# Varying a minibinder against a bacterial transcriptional regulator

Our target is a bacterial transcriptional regulator.

Target sequence: MRILLVEDDRQISDFISKGLIQANFVVDQAEDGETGLYLARQNLYDAAIIDLMLPVLDGLSLIESLRKDKIKTPVIILSAKRSVDDRIRGLERGGDDYLVKPFIFVELLARLHALIRRTSGVLEPTSLSYADLSMDLLKRQVVRSGEVIELQPREFALLEYLLRNAERVLSKTLILERIWDYRFDPQTNVIDVLVSRLRSKVDRDFPYKLIHTIRGVGYVLKISA

Starting binder sequence: DIDWQKMLFIAEQIKLALKETEDKDALRKFLRRARAYANTFEPEARRAALEVIEAAEREVEGR

Predicted starting complex, target first:
């Protein structure tokens, strides 16, 4: 997958690029909005990461120009400003998601994966549901029986994987490969701990359980054991 | 090995954040999220990451 990174601070740009390359992305870097615009017009990117404060052509003007050219590349906006007005302006100009600096790289990576999944899967749903459980993949919001459930990124990823495979047993190996990097050195009980945390949020306080253990095999999302 | 690489990566990111960000509340939120992420590491990498995070927290509060 190929990413356009438009960031004028070389240290920040090189840091982000390093992390994305380690996550198996190909990255093109631009240090100003004019170069970023040129690259986005000449190449097909799976997503773009655009800082608002850019020399020559600012990030909002860059995004606006892309949308005028009918370029639908998903955009994550990077901003130092936390104001609601700046977030609204970025999204109104055609940005798809927004991160305030400073941010943890894994947060950027999670948003990037979600954005690419949404736009690359035209036949993919924007939400998943099973029984009284629903997941909005765009808002990253989970609801069980009308109650909003707060999940950590790996808990969300596990629940998404379970929902996509509702009523199918998923082995610990499959879960590990899907939720962790293949180069991650697995602890045998890390999946069990993650499932336990997910159960405590999704199942514990509800009349019937959706997440079940199939002893010696793995885990399943199912309305009845 | 892989979690040690993640620890080194987050340590570099903390250094950049401390250099580039003056807003103490933004740094506190960032370090809180960094701690949550570090808690997912293997014990050796987790301990090293938490030491870096704790040092950064002390620096922020001393500004």
């Amino acid at each position: 997958m190929r990413i356009l990174l438009v960031e004028d601070d070389r240290q920040i740009s090189d840091f982000i690029s390093k992390g994305l390359i380690q996550a198996n992305f190909v990255v093109d870097q631009a240090e100003d909005g004019e170069t970023g615009l040129y690259l986005a017009r000449q190449n097909l990117y799976d997503a773009a990461i655009i800082d608002l404060m850019l020399p020559v052509l600012d990030g909002l003007s860059l995004i606006e120009s892309l949308r005028k050219d009918k370029i639908k590349t998903p955009v994550i906006i990077l901003s130092a400003k936390r104001s609601v007005d700046d977030r609204i302006r970025g999204l109104e100009r055609g940005g798809d998601d927004y991160l305030v600096k400073p941010f943890i790289f894994v947060e950027l990576l999670a948003r990037l994966h979600a954005l690419i999944r949404r736009t690359s899967g035209v036949l993919e749903p924007t939400s998943l549901s099973y029984a009284d459980l629903s997941m909005d993949l765009l808002k990253r919001q989970v609801v069980r029986s009308g109650e909003v459930i707060e999940l950590q990124p790996r808990e969300f990823a596990l629940l998404e994987y379970l929902l996509r495979n509702a009523e199918r047993v998923l082995s610990k190996t499959l879960i590990l490969e899907r939720i962790w990097d293949y180069r991650f050195d697995p602890q045998t009980n890390v999946i069990d701990v993650l499932v336990s945390r997910l159960r405590s949020k999704v199942d514990r306080d509800f009349p019937y359980k959706l997440i079940h253990t199939i002893r010696g095999v793995g885990y399943v999302l199912k309305i009845s054991a | 090995d892989i979690d040690w690489q993640k620890m080194l990566f987050i340590a570099e990111q903390i250094k950049l954040a401390l250099k580039e960000t003056e807003d103490k509340d933004a740094l506190r939120k960032f370090l809180r999220r960094a701690r949550a992420y570090a808690n997912t590491f293997e014990p050796e990498a987790r301990r090293a990451a938490l030491e870096v995070i704790e040092a950064a927290e002390r620096e922020v509060e001393g500004r």

Every structure and binding outcome here comes from computation, and none from measurement.

## The binder's two helices

We begin with R33Y, in the binder's helix 2. The starting design, our first template, cannot be placed reliably on the target, so we cannot say what R33 touches. The candidate ranks worse. Its placement is uncertain too, which leaves no contacts to explain the result.

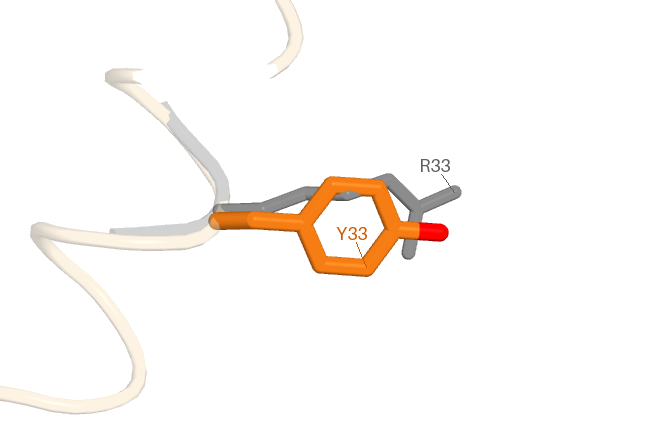
R33Y, with the old side chain in gray and the new in orange; target residues, blue in other close-ups, are too distant to be drawn. The close-ups each come from a single predicted structure, whose polar contacts are dashed; a bond that most other predictions lack is treated as absent in the text.

Next comes E12V+T21L, in helix 1 and the loop after it, again with no known partners for the old residues. This also ranks worse. The extra hydrophobic surface brings no dependable pose, and we cannot tell which edit is responsible.

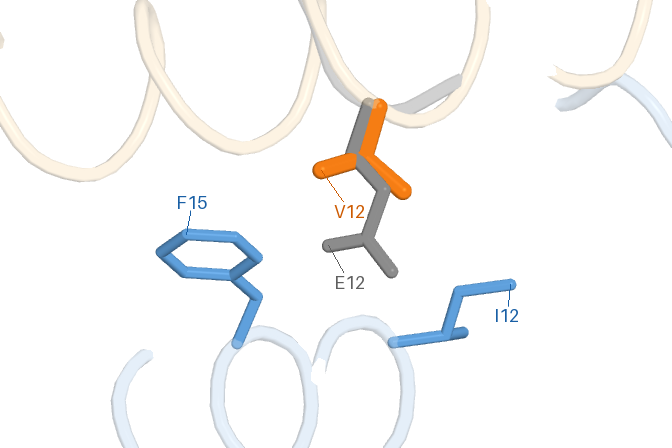
E12V, with the target's I12 and F15.

Now take Q13N, which shortens a helix 1 side chain by one carbon. The contacts of Q13 are likewise unknown. The candidate ranks far better and becomes the template. We now have a credible pose: N13 lies against the target's F15 and hydrogen bonds to the backbone of its F103 and F105. Both glutamine and asparagine carry an amide, so length probably matters, with the shorter chain holding that group where the target's backbone can meet it.

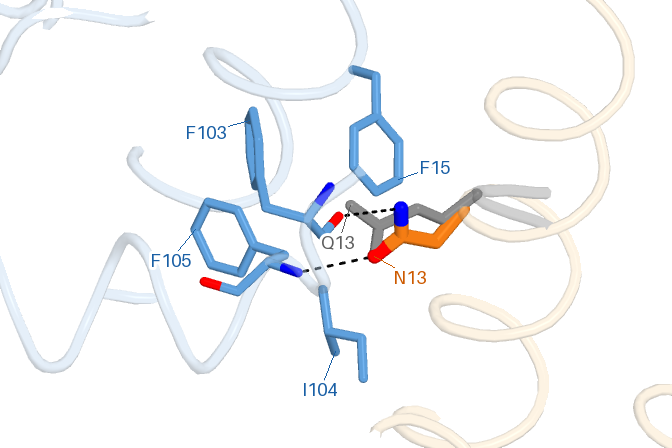
Q13N, with the target's F15, F103, I104 and F105.

## Along helix 1

In helix 1, the binder's E20 touches the target's I12 and sits close to its D9, acid beside acid. With E20T, the design ranks better, and we carry the edit forward. T20 keeps the contact with I12, which the binder's L16 now reaches as well. The likely gain is relief from charge repulsion, through a neutral side chain whose methyl group suits an isoleucine.

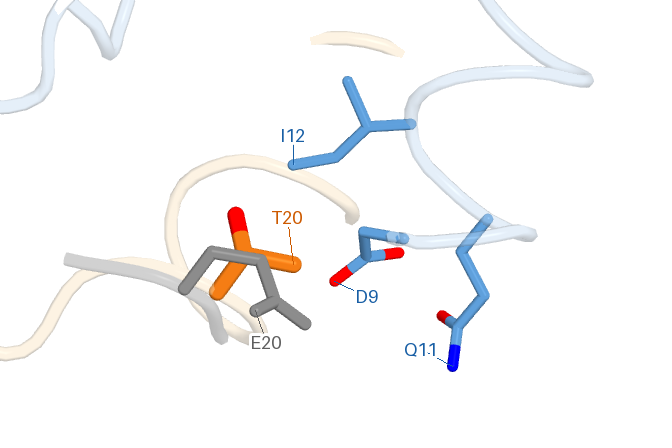
E20T, with the target's D9, Q11 and I12.

Consider F9M+T21V. The binder's F9 spreads across the target's F15, K18, G19 and F105, while T21, in the binder's loop, meets the target's P102. The pair ranks worse. M9 retains the two phenylalanines but loses K18 and G19, V21 still meets P102, and the binder's R33 picks up the target's E107. A flexible methionine may cover this patch less fully than a ring, though the loop edit could share the blame.

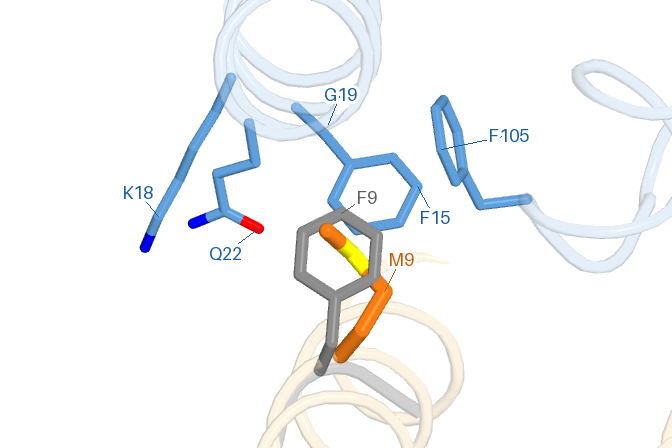
F9M, with the target's F15, K18, G19, Q22 and F105.

What about N13M? It replaces the amide that rests on the target's F15 and bonds to the backbone of F103 and F105. The ranking is far worse. M13 touches the target's F15, P102 and F103, and the binder's Y37 gains the target's I104, but the hydrogen bonds from position 13 are gone. Nonpolar contact apparently cannot substitute for a well-placed polar partner to that backbone.

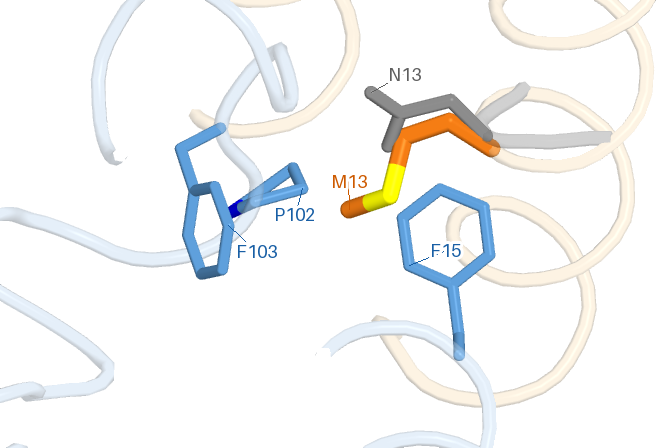
N13M, with the target's F15, P102 and F103.

## The rim and the hydrophobic face

K29D reverses a charge in helix 2, where the binder's lysine has no lasting contact with the target. The candidate ranks about the same, so the template stays. The pose shifts, but D29 finds no consistent partner either, which may be why the reversal matters so little.

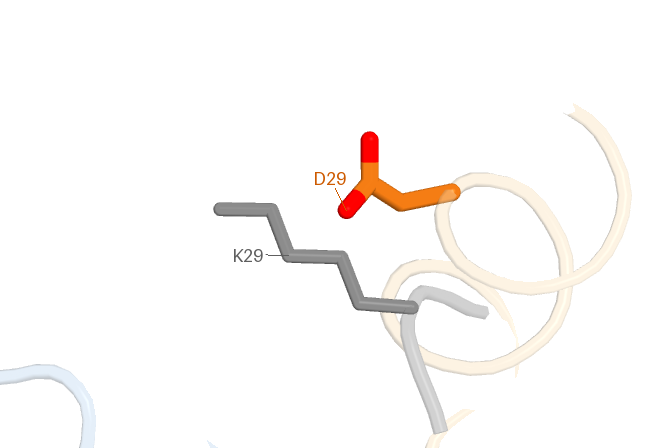
K29D, with no target residue near enough to be drawn.

F9Q+L16N puts polar amides at two helix 1 positions. F9 covers the target's F15, K18, G19 and F105, and L16 leans on its Q11, I12 and F15. This candidate ranks far worse. Q9 keeps only F15 and F105, while N16 loses I12 and merely grazes Q11 and F15. The binder's R33 again reaches the target's E107. Stripping hydrophobic cover from around F15 is the probable cost, although we cannot divide it between the edits.

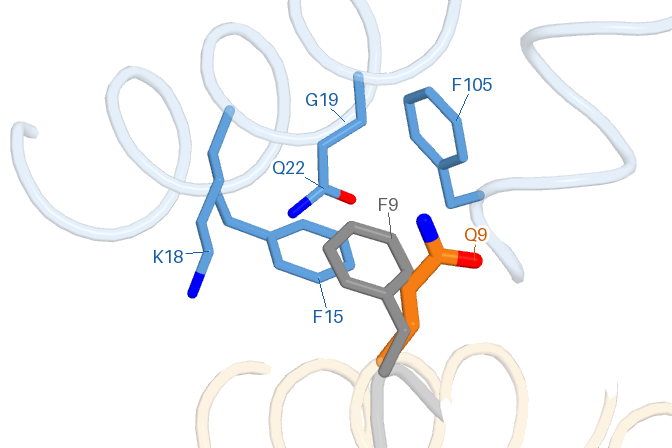
F9Q, with the target's F15, K18, G19, Q22 and F105.

Q5P falls early in helix 1, at a glutamine that does not regularly touch the target. The ranking is essentially unchanged, and we keep Q5. The proline makes no sustained contact either. Proline usually disrupts a helix, but it is often tolerated near the first turn, which may be the case here.

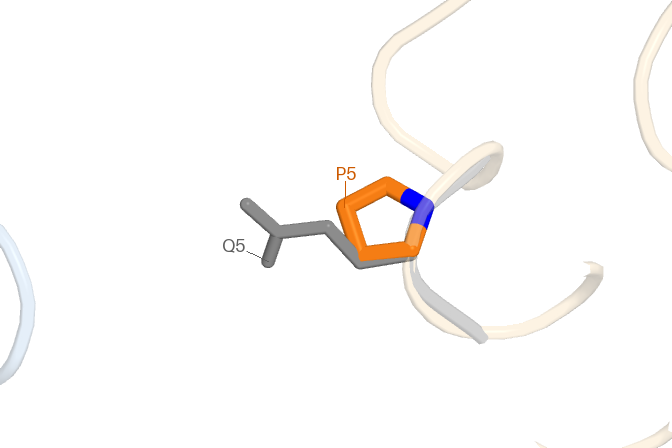
Q5P, with no target residue close enough to appear.

L16D+A34G edits both helices. The binder's L16 sits against the target's Q11, I12 and F15, and its A34 against the target's I104. The result ranks far worse, and the binder can no longer be placed with confidence. Without new contacts to inspect, we can only infer: aspartate is a poor match for a hydrophobic patch, and glycine both removes a methyl group and tends to loosen a helix. Either could contribute.

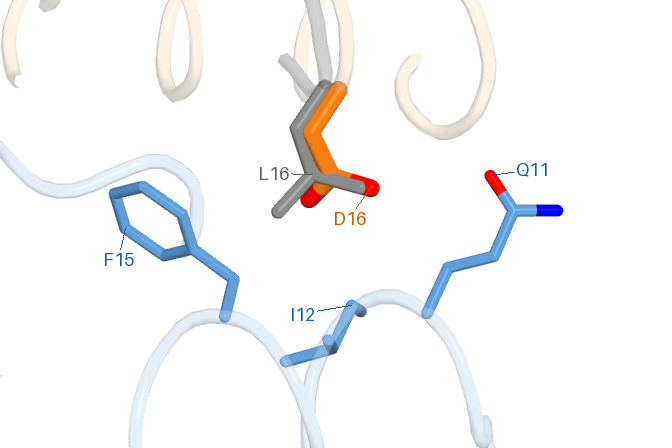
L16D, laid onto the template's pose, with the target's Q11, I12 and F15.

## Around the target's P102 and D9

F30A trims a helix 2 ring that lies along the target's P102, F103 and I104. It ranks worse. A30 reaches only P102. Other binder residues gain contacts, N13 with the target's I104, A26 with its P102 and R33 with its E107, but these seemingly do not make up for the space the ring leaves empty.

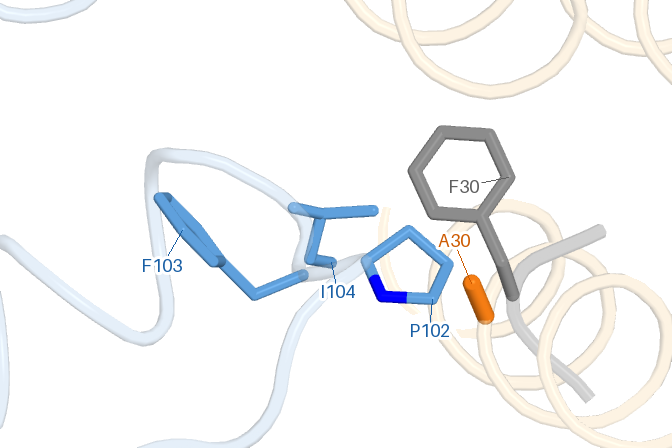
F30A, with the target's P102, F103 and I104.

One helical turn away, A26V enlarges a binder residue that just brushes the target's P102. Here too the candidate ranks worse. V26 makes fuller contact with P102, so the contacts do not explain the drop. One possibility is that valine, branched close to the backbone, suits a helix less well than alanine.

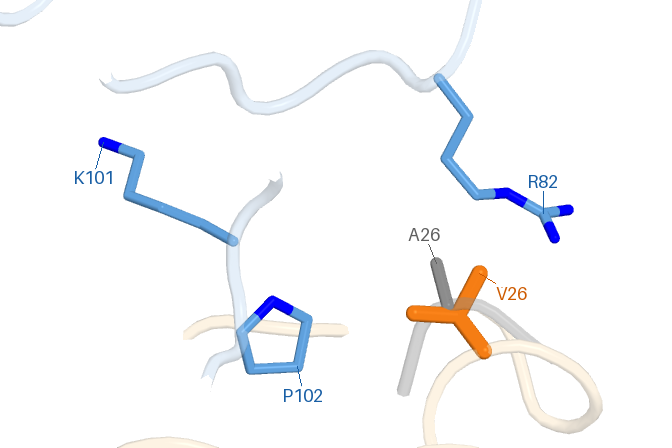
A26V, with the target's R82, K101 and P102.

Back in helix 1, K19V+T20R changes a lysine that touches the target's Q11 and a threonine that touches its I12. Together the edits rank worse. R20 contacts the target's D9, Q11 and I12, forming a salt bridge to D9 and a hydrogen bond to Q11, and the binder's R33 gains the target's E107. However, V19 has no stable partner, and the binder's L16 loses Q11 and I12. Those losses may outweigh the new bonds, but we cannot judge arginine alone from this pair.

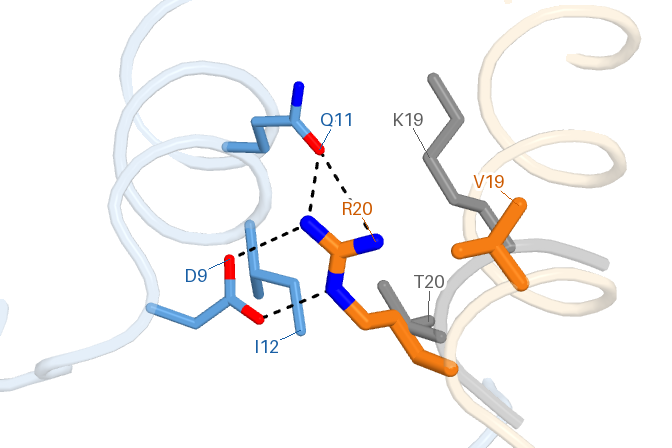
K19V+T20R, with the target's D9, Q11 and I12.

## Helix 2 and its neighbors

F30W puts a larger ring where the binder's phenylalanine meets the target's P102, F103 and I104. The candidate ranks far worse. Yet W30 keeps those partners and adds a hydrogen bond to the backbone of F103, while the binder's R33 gains the target's E107. The contacts alone give no explanation. Since alanine also fares worse, the site may be sized for phenylalanine, with tryptophan fitting only under strain.

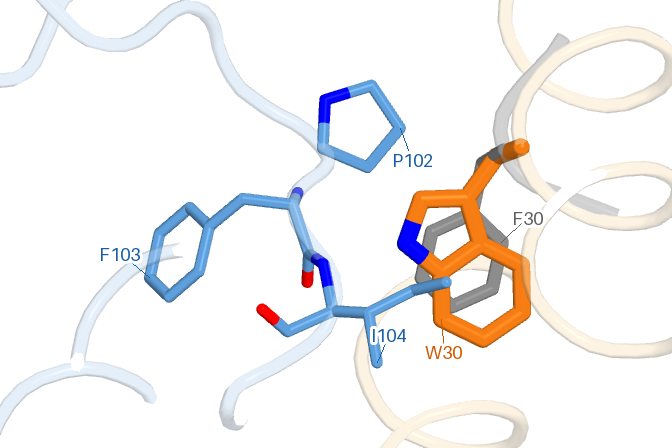
F30W, with the target's P102, F103 and I104.

I10L+K29D combines a helix 1 edit with the charge reversal we saw in helix 2. Neither old residue has a persistent target contact. The pair ranks better and becomes the template. L10 lightly touches the target's I104, and D29 just reaches its oppositely charged R82. The binder's R33 and Y37 gain the target's E107 and I104, respectively. Because K29D alone makes little difference, the benefit probably comes from I10L or the combination, perhaps by settling helix 2 against the target.

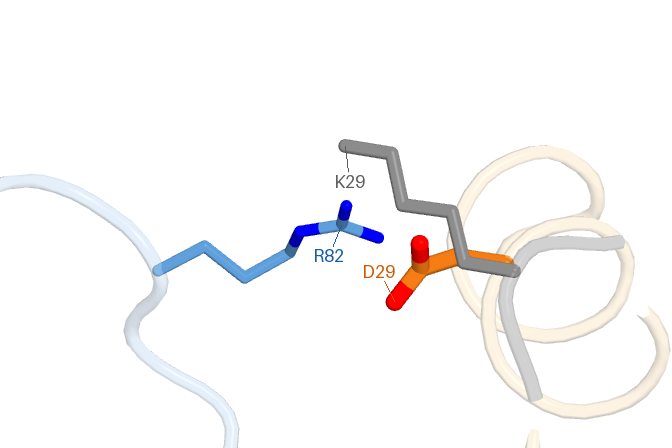
K29D, from I10L+K29D, with the target's R82.

## What this target wants from a binder

The best design overall carries I10L+Q13N+E20T+K29D. It ranks far better than the start, and its interface is predicted with confidence.

Final binder sequence: DIDWQKMLFLAENIKLALKTTEDKDALRDFLRRARAYANTFEPEARRAALEVIEAAEREVEGR

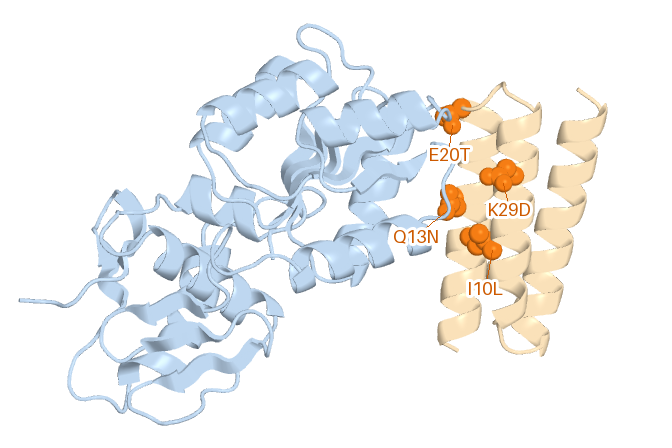
The whole final complex, with the target in pale blue, the binder in pale orange and the side chains that differ from the start as orange spheres.

Above all, the predictions favor asparagine at binder position 13, bonding to the backbone of the target's F103 and F105. Around it they favor hydrophobic cover: the binder's F9 and L16 over the target's F15, and its F30 along the target's loop from P102 to I104. The binder's A34 and Y37 add cover on I104, and its A17 and T21 meet P102. Our evidence for positions 9, 16, 21 and 34 comes only from paired edits, and positions 17 and 37 are never varied.

At the edges, the predictions favor a small, neutral threonine at binder position 20, and L10 together with D29. In the model, the binder's E12 and R33 form salt bridges with the target's K18 and E107, and its K19 hydrogen bonds to the target's Q11.

They disfavor longer side chains at position 13, an acid beside the target's D9, polar replacements on the hydrophobic face, valine at 26, and a much smaller or larger residue at 30. Several candidates gain contacts and still rank worse, so predicted binding seems to depend more on how well each side chain fits than on how much it touches.